Client: The target is inorganic pyrophosphatase from Rhodococcus: MSEDLFSALDHLAATSTVVIDRPRGSAHPRYPAAIYPLDYGYLDGTVSADGDGIDLFRGSAVGNGVVAMAVIADIDKKDVEVKILLDCTADEIGTAAAFLRDTLGLGITVLRREVS

The starting design is an 88-residue minibinder: GYWMKLRELQRLQRKKARLIKKHAVIVKEFVKKIGEREEKGASPADKAEWARINARNAASLGKIEVVKAKERKVRKQMAEILAAILNQ

The two are predicted to dock like this:
Amino acid sequence: MSEDLFSALDHLAATSTVVIDRPRGSAHPRYPAAIYPLDYGYLDGTVSADGDGIDLFRGSAVGNGVVAMAVIADIDKKDVEVKILLDCTADEIGTAAAFLRDTLGLGITVLRREVS
Amino acid sequence: GYWMKLRELQRLQRKKARLIKKHAVIVKEFVKKIGEREEKGASPADKAEWARINARNAASLGKIEVVKAKERKVRKQMAEILAAILNQ
């Protein structure tokens, strides 16, 4: 179904440097009451639509790889973004989704990798 | 022209690189503070220090976001110039 996508994302994550620039516990730069519940950053060496690296949340399950992705409509930026969920447990996927949807008020959908 | 926009983009990229380097120092401080709080717990004095570290982190990120927004604008302008050239 989506396994070719997730396998490619695993490859990108494995061959790129993960940069955490908004660690867990840090405040969102625009909305100080919004606290990042997981490490947040990007894959240095990749390019997204805005010319920066692919955004990610990083969880606690080292070795899980890319387990989900969030597709986000950002009304303020007037764009559609992708954020990958790297090394997340099932609970952490839900935590990241709730942050994006409930805390930041973004229109999102989450595509979870199928568990075999 | 296109070359003027390319030089502007390069200047923005250098500014962004400097800001990212400064931000990495702030992130290291933040991660250290997180570890201390997880080990020792929070106190009233700690809450004020935490607020200051968070505000510094947010301000640093805000500066980077401003530069990223300028980069997007310049890239759009460069794409428009190329489209006009190809439409000749």

Where do they meet?

Consultant: Mostly on the target's loop from Asp21 to Pro29, with a second patch around its Asp52. Both binder helices face these regions. All structures and outcomes here are predictions, with no experimental measurements behind them. Each trial is compared with the reference, meaning the best design so far.

Client: What does changing the binder's leucine 61 to valine do?

Consultant: Predicted affinity is about the same, so leucine stays. On helix 2, Leu61 rests against the target's Arg22 and Pro29. The shorter valine meets Asp21 instead, and the binder shifts: its His23 leaves that aspartate, while its Lys16 trades target Asp52 for Asp44. The gains and losses may cancel.

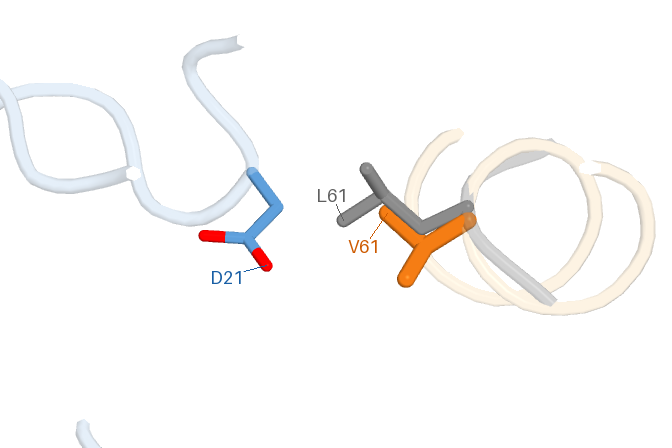
Leucine 61 to valine near target Asp21, with the old binder laid onto the new pose, the old side chain gray, the new one orange and target residues blue. Each close-up shows one of several predicted models, with close polar atoms joined by dashes; a bond that most other predictions lack is treated as absent in the text.

Client: And lysine 16 to tyrosine?

Consultant: That is predicted to diminish binding greatly, and is dropped. Lys16, on helix 1, forms a salt bridge with target Asp52. With tyrosine, the binder cannot be placed reliably. Losing a positive charge beside that acid is a plausible cause, though the ring's bulk could also matter.

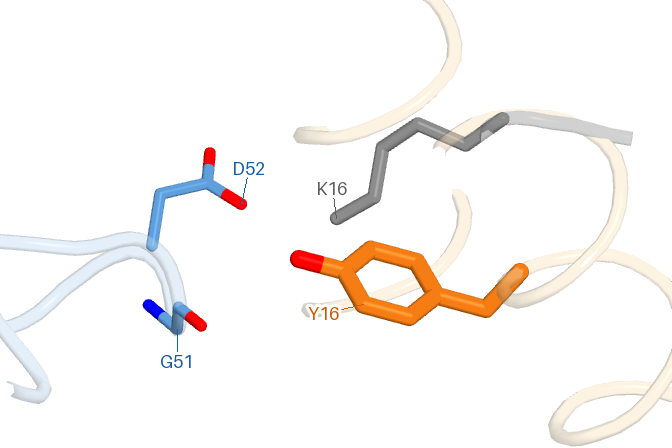
Lysine 16 to tyrosine, laid onto the earlier pose beside target Gly51 and Asp52.

Client: How about phenylalanine 30 to glutamine?

Consultant: Expected affinity hardly moves, and the reference stands. The ring on helix 1 lies across the target's Pro23, Gly25 and Ser26. Glutamine keeps only Pro23, but binder Ile34 now touches that proline and binder Asn57 hydrogen-bonds to the backbone of target Asp21, which may compensate.

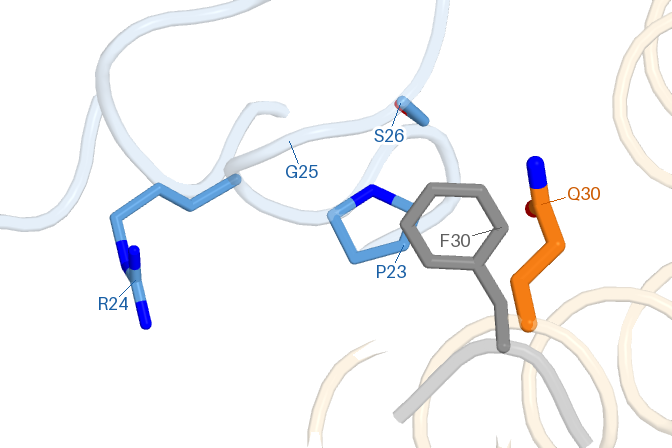
Phenylalanine 30 to glutamine, with target Pro23 through Ser26.

Client: What about leucine 61 to asparagine?

Consultant: This mutation is predicted to boost binding greatly, and it becomes the reference. Asparagine keeps leucine's contacts with target Arg22 and Pro29 and adds a hydrogen bond to the Asp21 backbone. Binder Asn54 also gains one to the backbone of target Gly25. An amide of roughly leucine's size seems to fill the same space while satisfying a polar group that leucine cannot.

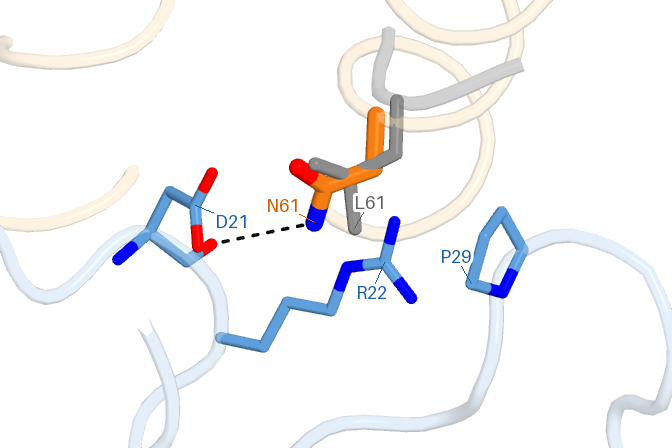
Leucine 61 to asparagine, with target Asp21, Arg22 and Pro29.

Client: Histidine 23 to tyrosine?

Consultant: Predicted affinity is far lower, so histidine stays. From helix 1, His23 leans on target Asp21 and hydrogen-bonds to its backbone. The tyrosine variant has no dependable pose to inspect, but its longer side chain probably cannot put a polar group in the same place.

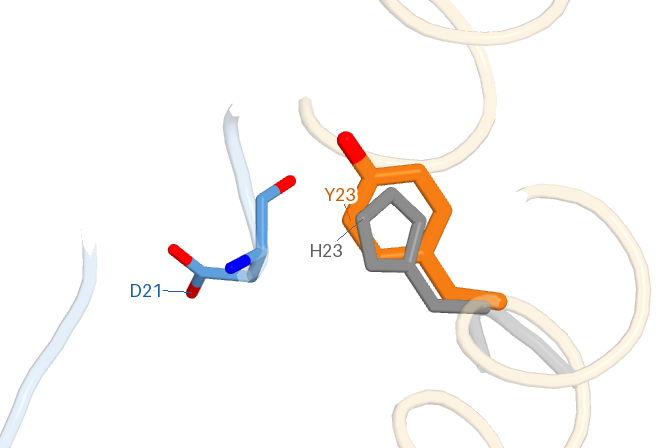
Histidine 23 to tyrosine, laid onto the earlier pose beside target Asp21.

Client: What happens with valine 31 to isoleucine?

Consultant: The complex is predicted to be about as stable, and valine is retained. Either side chain reaches from helix 1 to target Pro23, and the extra carbon finds no new partner.

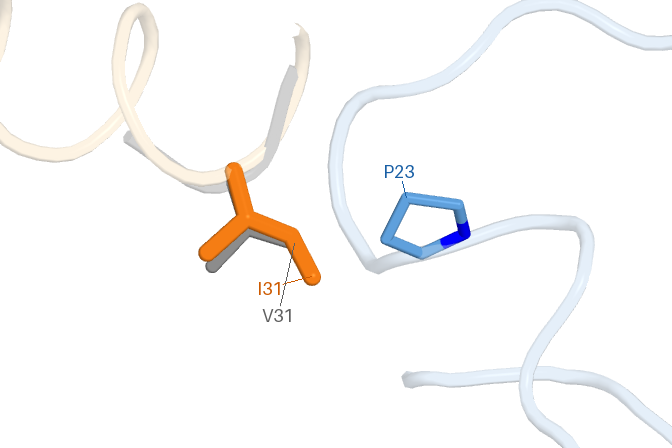
Valine 31 to isoleucine, with target Pro23.

Client: And the binder's isoleucine 20 to arginine?

Consultant: It is expected to enhance affinity, and is carried forward with Asn61. Isoleucine, on helix 1, only grazes target Tyr42. Arginine lies against that tyrosine, hydrogen-bonds to it and forms a salt bridge with target Asp52. Its long stem and charged tip appear well suited to an aromatic ring with an acid nearby.

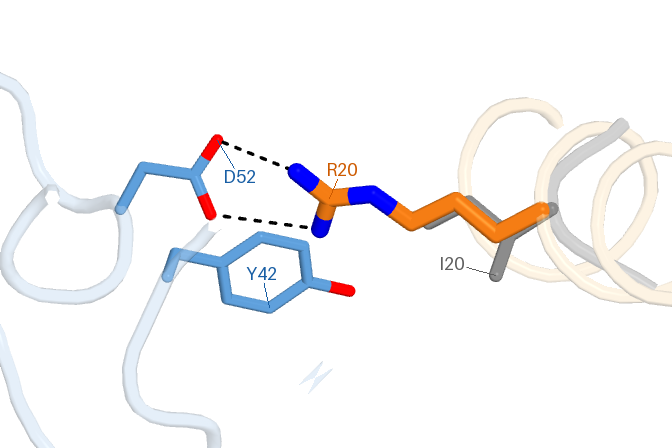
Isoleucine 20 to arginine, with target Tyr42 and Asp52.

Client: How does lysine 68 to isoleucine fare?

Consultant: Predicted binding is essentially unchanged, so lysine stays. Its salt bridge from helix 2 to target Asp52 gives way to a glancing contact. Meanwhile, binder Glu65 pairs with target Arg30, and binder Arg72 with target Asp50. These new bridges may offset the loss.

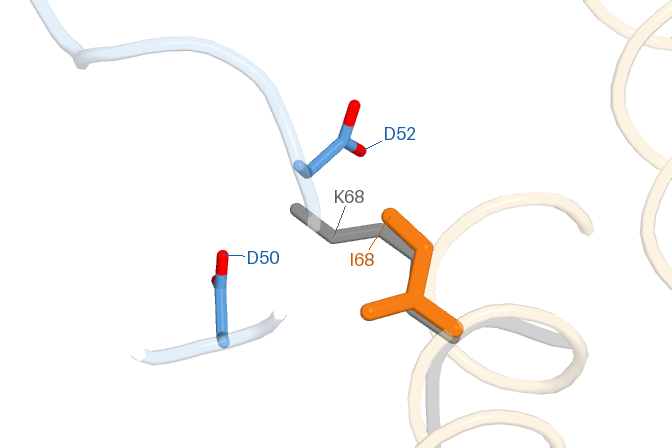
Lysine 68 to isoleucine, with target Asp50 and Asp52.

Client: Glutamate 65 to proline?

Consultant: Little change in affinity is expected, and the mutation is not kept. This helix 2 position loses its salt bridge to target Arg22. Binder Asn61 hydrogen-bonds to that arginine while letting go of target Asp21 and Pro29, and binder Lys68 picks up target Asp50. Since proline also tends to disturb helices, the contacts don't fully explain the tolerance.

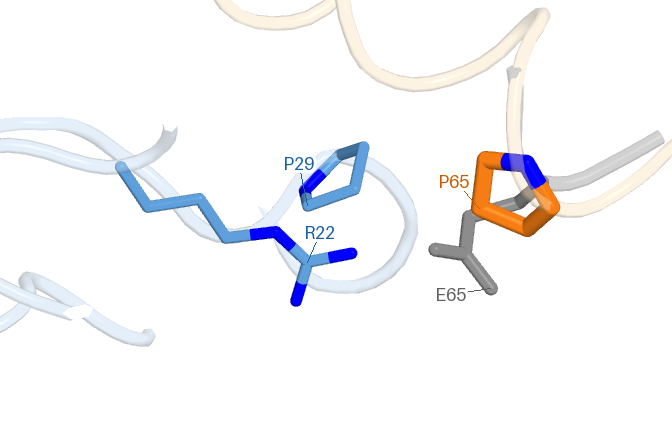
Glutamate 65 to proline, with target Arg22 and Pro29.

Client: What does isoleucine 34 to arginine do?

Consultant: It is predicted to stabilize the complex, and joins the reference. Isoleucine, on helix 1, scarcely reaches target Arg24 and Gly25. Arginine runs alongside Arg24, hydrogen-bonds to its backbone and forms a salt bridge with target Asp39. Those interactions apparently outweigh the cost of bringing positive charges together.

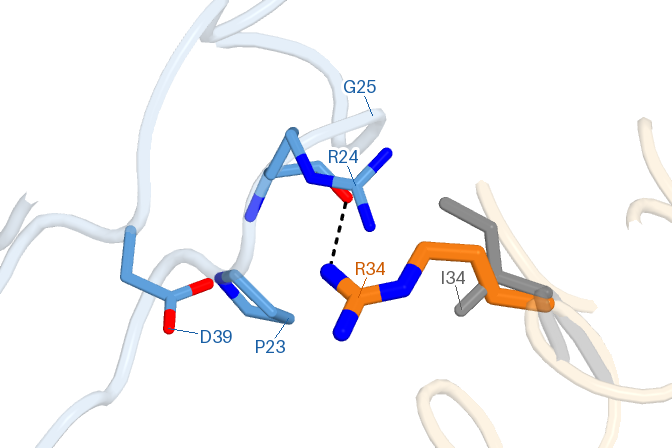
Isoleucine 34 to arginine, with target Pro23, Arg24, Gly25 and Asp39.

Client: And arginine 72 to methionine?

Consultant: Predicted affinity stays level, so arginine remains. On helix 2, it sits near the target's similarly charged Lys77. Methionine removes that pairing but makes no lasting contact of its own, which suggests that the repulsion costs little.

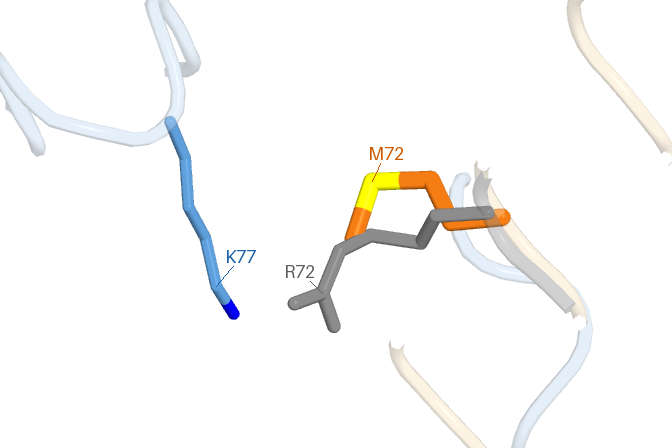
Arginine 72 to methionine, with target Lys77.

Client: What about asparagine 61 to histidine?

Consultant: This is expected to reduce affinity, and asparagine stays. Histidine touches and hydrogen-bonds to target Asp21 and Arg22, but asparagine's bond to the Asp21 backbone and its contact with Pro29 are gone. The precise fit of the smaller amide seems to matter more than polarity alone.

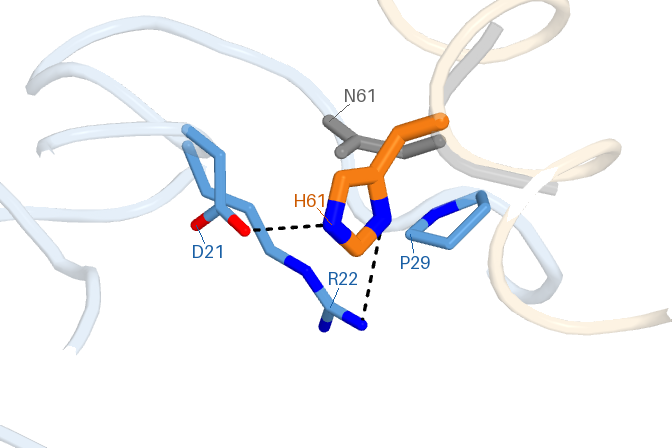
Asparagine 61 to histidine, with target Asp21, Arg22 and Pro29.

Client: Arginine 75 to glutamine?

Consultant: The trial leaves predicted binding much as it is, and the reference holds. Arg75, on helix 2, hydrogen-bonds to the backbone of target Asp50, which the shorter glutamine merely brushes. That bond appears dispensable, perhaps helped by binder Lys68 settling against target Asp52.

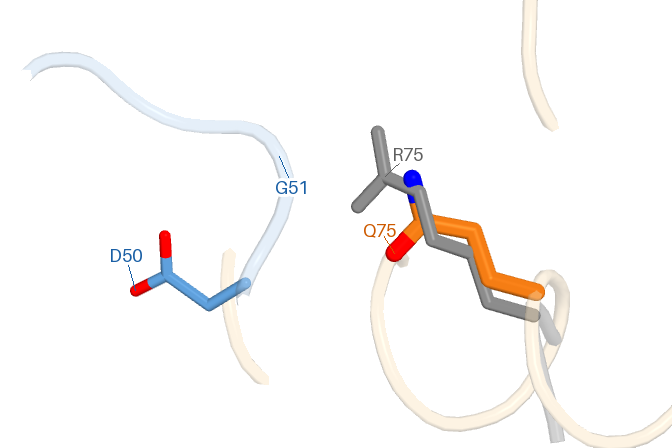
Arginine 75 to glutamine, with target Asp50 and Gly51.

Client: How about histidine 23 to phenylalanine?

Consultant: It is predicted to destabilize the complex severely, and is set aside. Phenylalanine still rests on target Asp21 but has no ring nitrogen to bond with the backbone. Together with the tyrosine result, this points to a need for a compact ring with a well-placed polar atom.

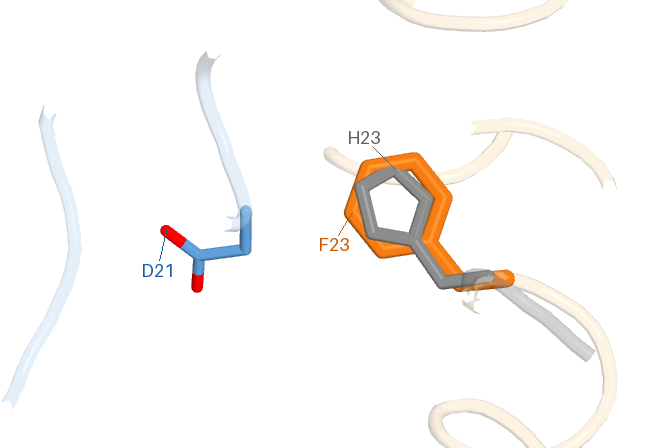
Histidine 23 to phenylalanine, with target Asp21.

Client: And phenylalanine 30 to glutamate?

Consultant: Predicted affinity is much lower, so phenylalanine stays. Glutamate touches target Pro23 and Ser26 but not Gly25, and binder Asn54 loses its hold on Gly25 and Ser26. Because the similarly shaped glutamine is tolerated in the starting design, the likely problem is a charge pressed against this uncharged part of the loop.

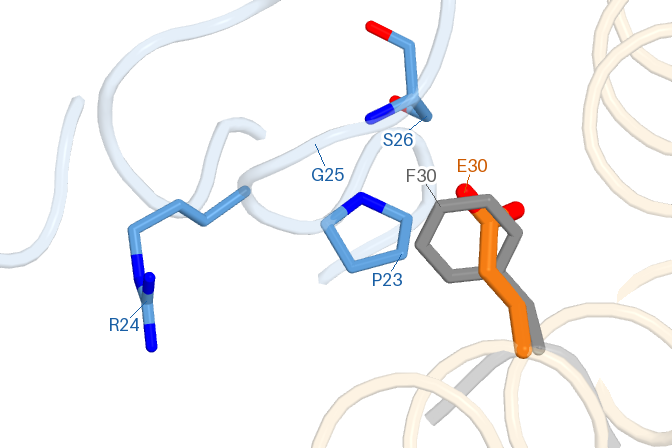
Phenylalanine 30 to glutamate, with target Pro23 through Ser26.

Client: What comes of lysine 68 to arginine?

Consultant: No real difference in binding is predicted, and lysine is kept. Arginine preserves the bridge to target Asp52 and adds one to Asp50. However, it also approaches the target's positive Arg22, which binder Asn61 no longer lies against. With isoleucine also tolerated, this position looks permissive.

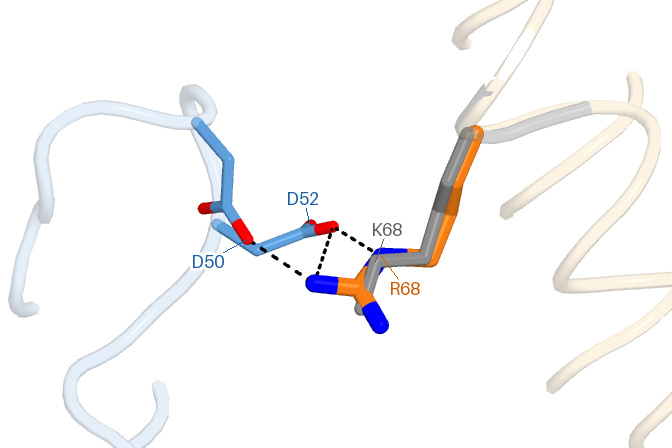
Lysine 68 to arginine, with target Asp50 and Asp52.

Client: Arginine 37 to methionine?

Consultant: Expected affinity is similar, leaving the reference in place. Neither side chain at this helix 1 position engages the target consistently, so there is probably little to gain or lose.

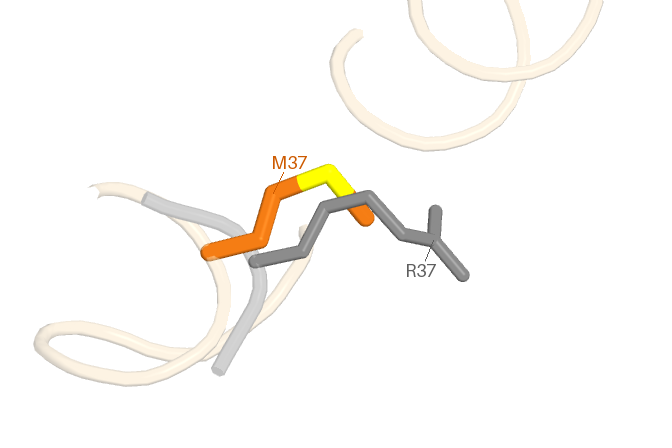
Arginine 37 to methionine, with no target residue close enough to draw.

Client: What about phenylalanine 30 to arginine?

Consultant: That is predicted to diminish binding sharply, and is not adopted. Of the ring's partners on the target, only Ser26 remains. Binder Val31 also loses target Pro23, while binder Arg34 loses its packing against Arg24 and its bridge to Asp39. Position 30 thus seems to reject either charge.

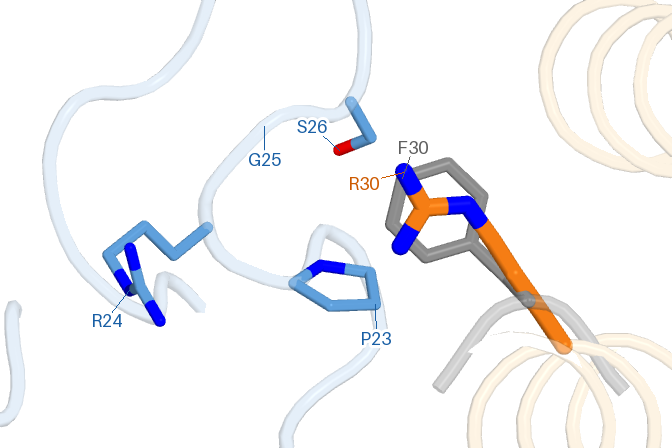
Phenylalanine 30 to arginine, with target Pro23 through Ser26.

Client: And alanine 58 to serine?

Consultant: Predicted stability of the complex is about equal, so alanine stays. From helix 2, it skims target Ala27, His28 and Pro29. Serine sits more closely against Ala27, but its hydroxyl gains no hydrogen bond to the target, which may be why little changes.

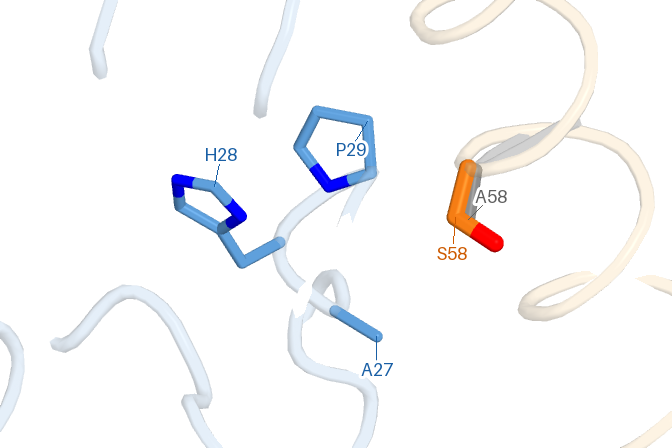
Alanine 58 to serine, with target Ala27, His28 and Pro29.

Client: Which design is best overall?

Consultant: The one combining leucine 61 to asparagine, isoleucine 20 to arginine and isoleucine 34 to arginine. Its predicted affinity is far higher than the starting design's, and its interface is modelled with confidence.

Its sequence is: GYWMKLRELQRLQRKKARLRKKHAVIVKEFVKKRGEREEKGASPADKAEWARINARNAASNGKIEVVKAKERKVRKQMAEILAAILNQ

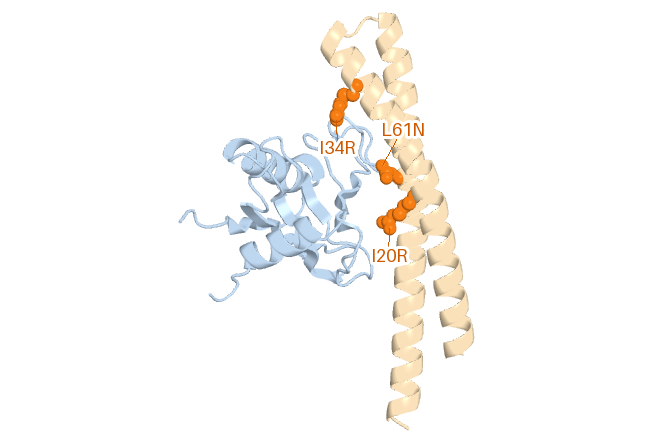
The final complex, with the target pale blue, the binder pale orange and the binder's changed side chains, Arg20, Arg34 and Asn61, as orange spheres.

Client: So what does this target want from a binder?

Consultant: The predictions favor side chains that hydrogen-bond to the backbone of its loop, especially the binder's compact His23 and Asn61 at target Asp21. They also favor long, positive side chains on helix 1: Lys16 for target Asp52, Arg20 for Tyr42 and Asp52, and Arg34 for Asp39 and the Arg24 backbone. Around target Pro23, they favor an uncharged surface, supplied here by binder Val27, Phe30 and Val31.

On the binder, they argue against a charge at position 30, larger aromatic rings at 23, tyrosine at 16 and histidine in place of Asn61. Positions 37, 58, 65, 68, 72 and 75 tolerate the mutations tried, with no clear predicted gain.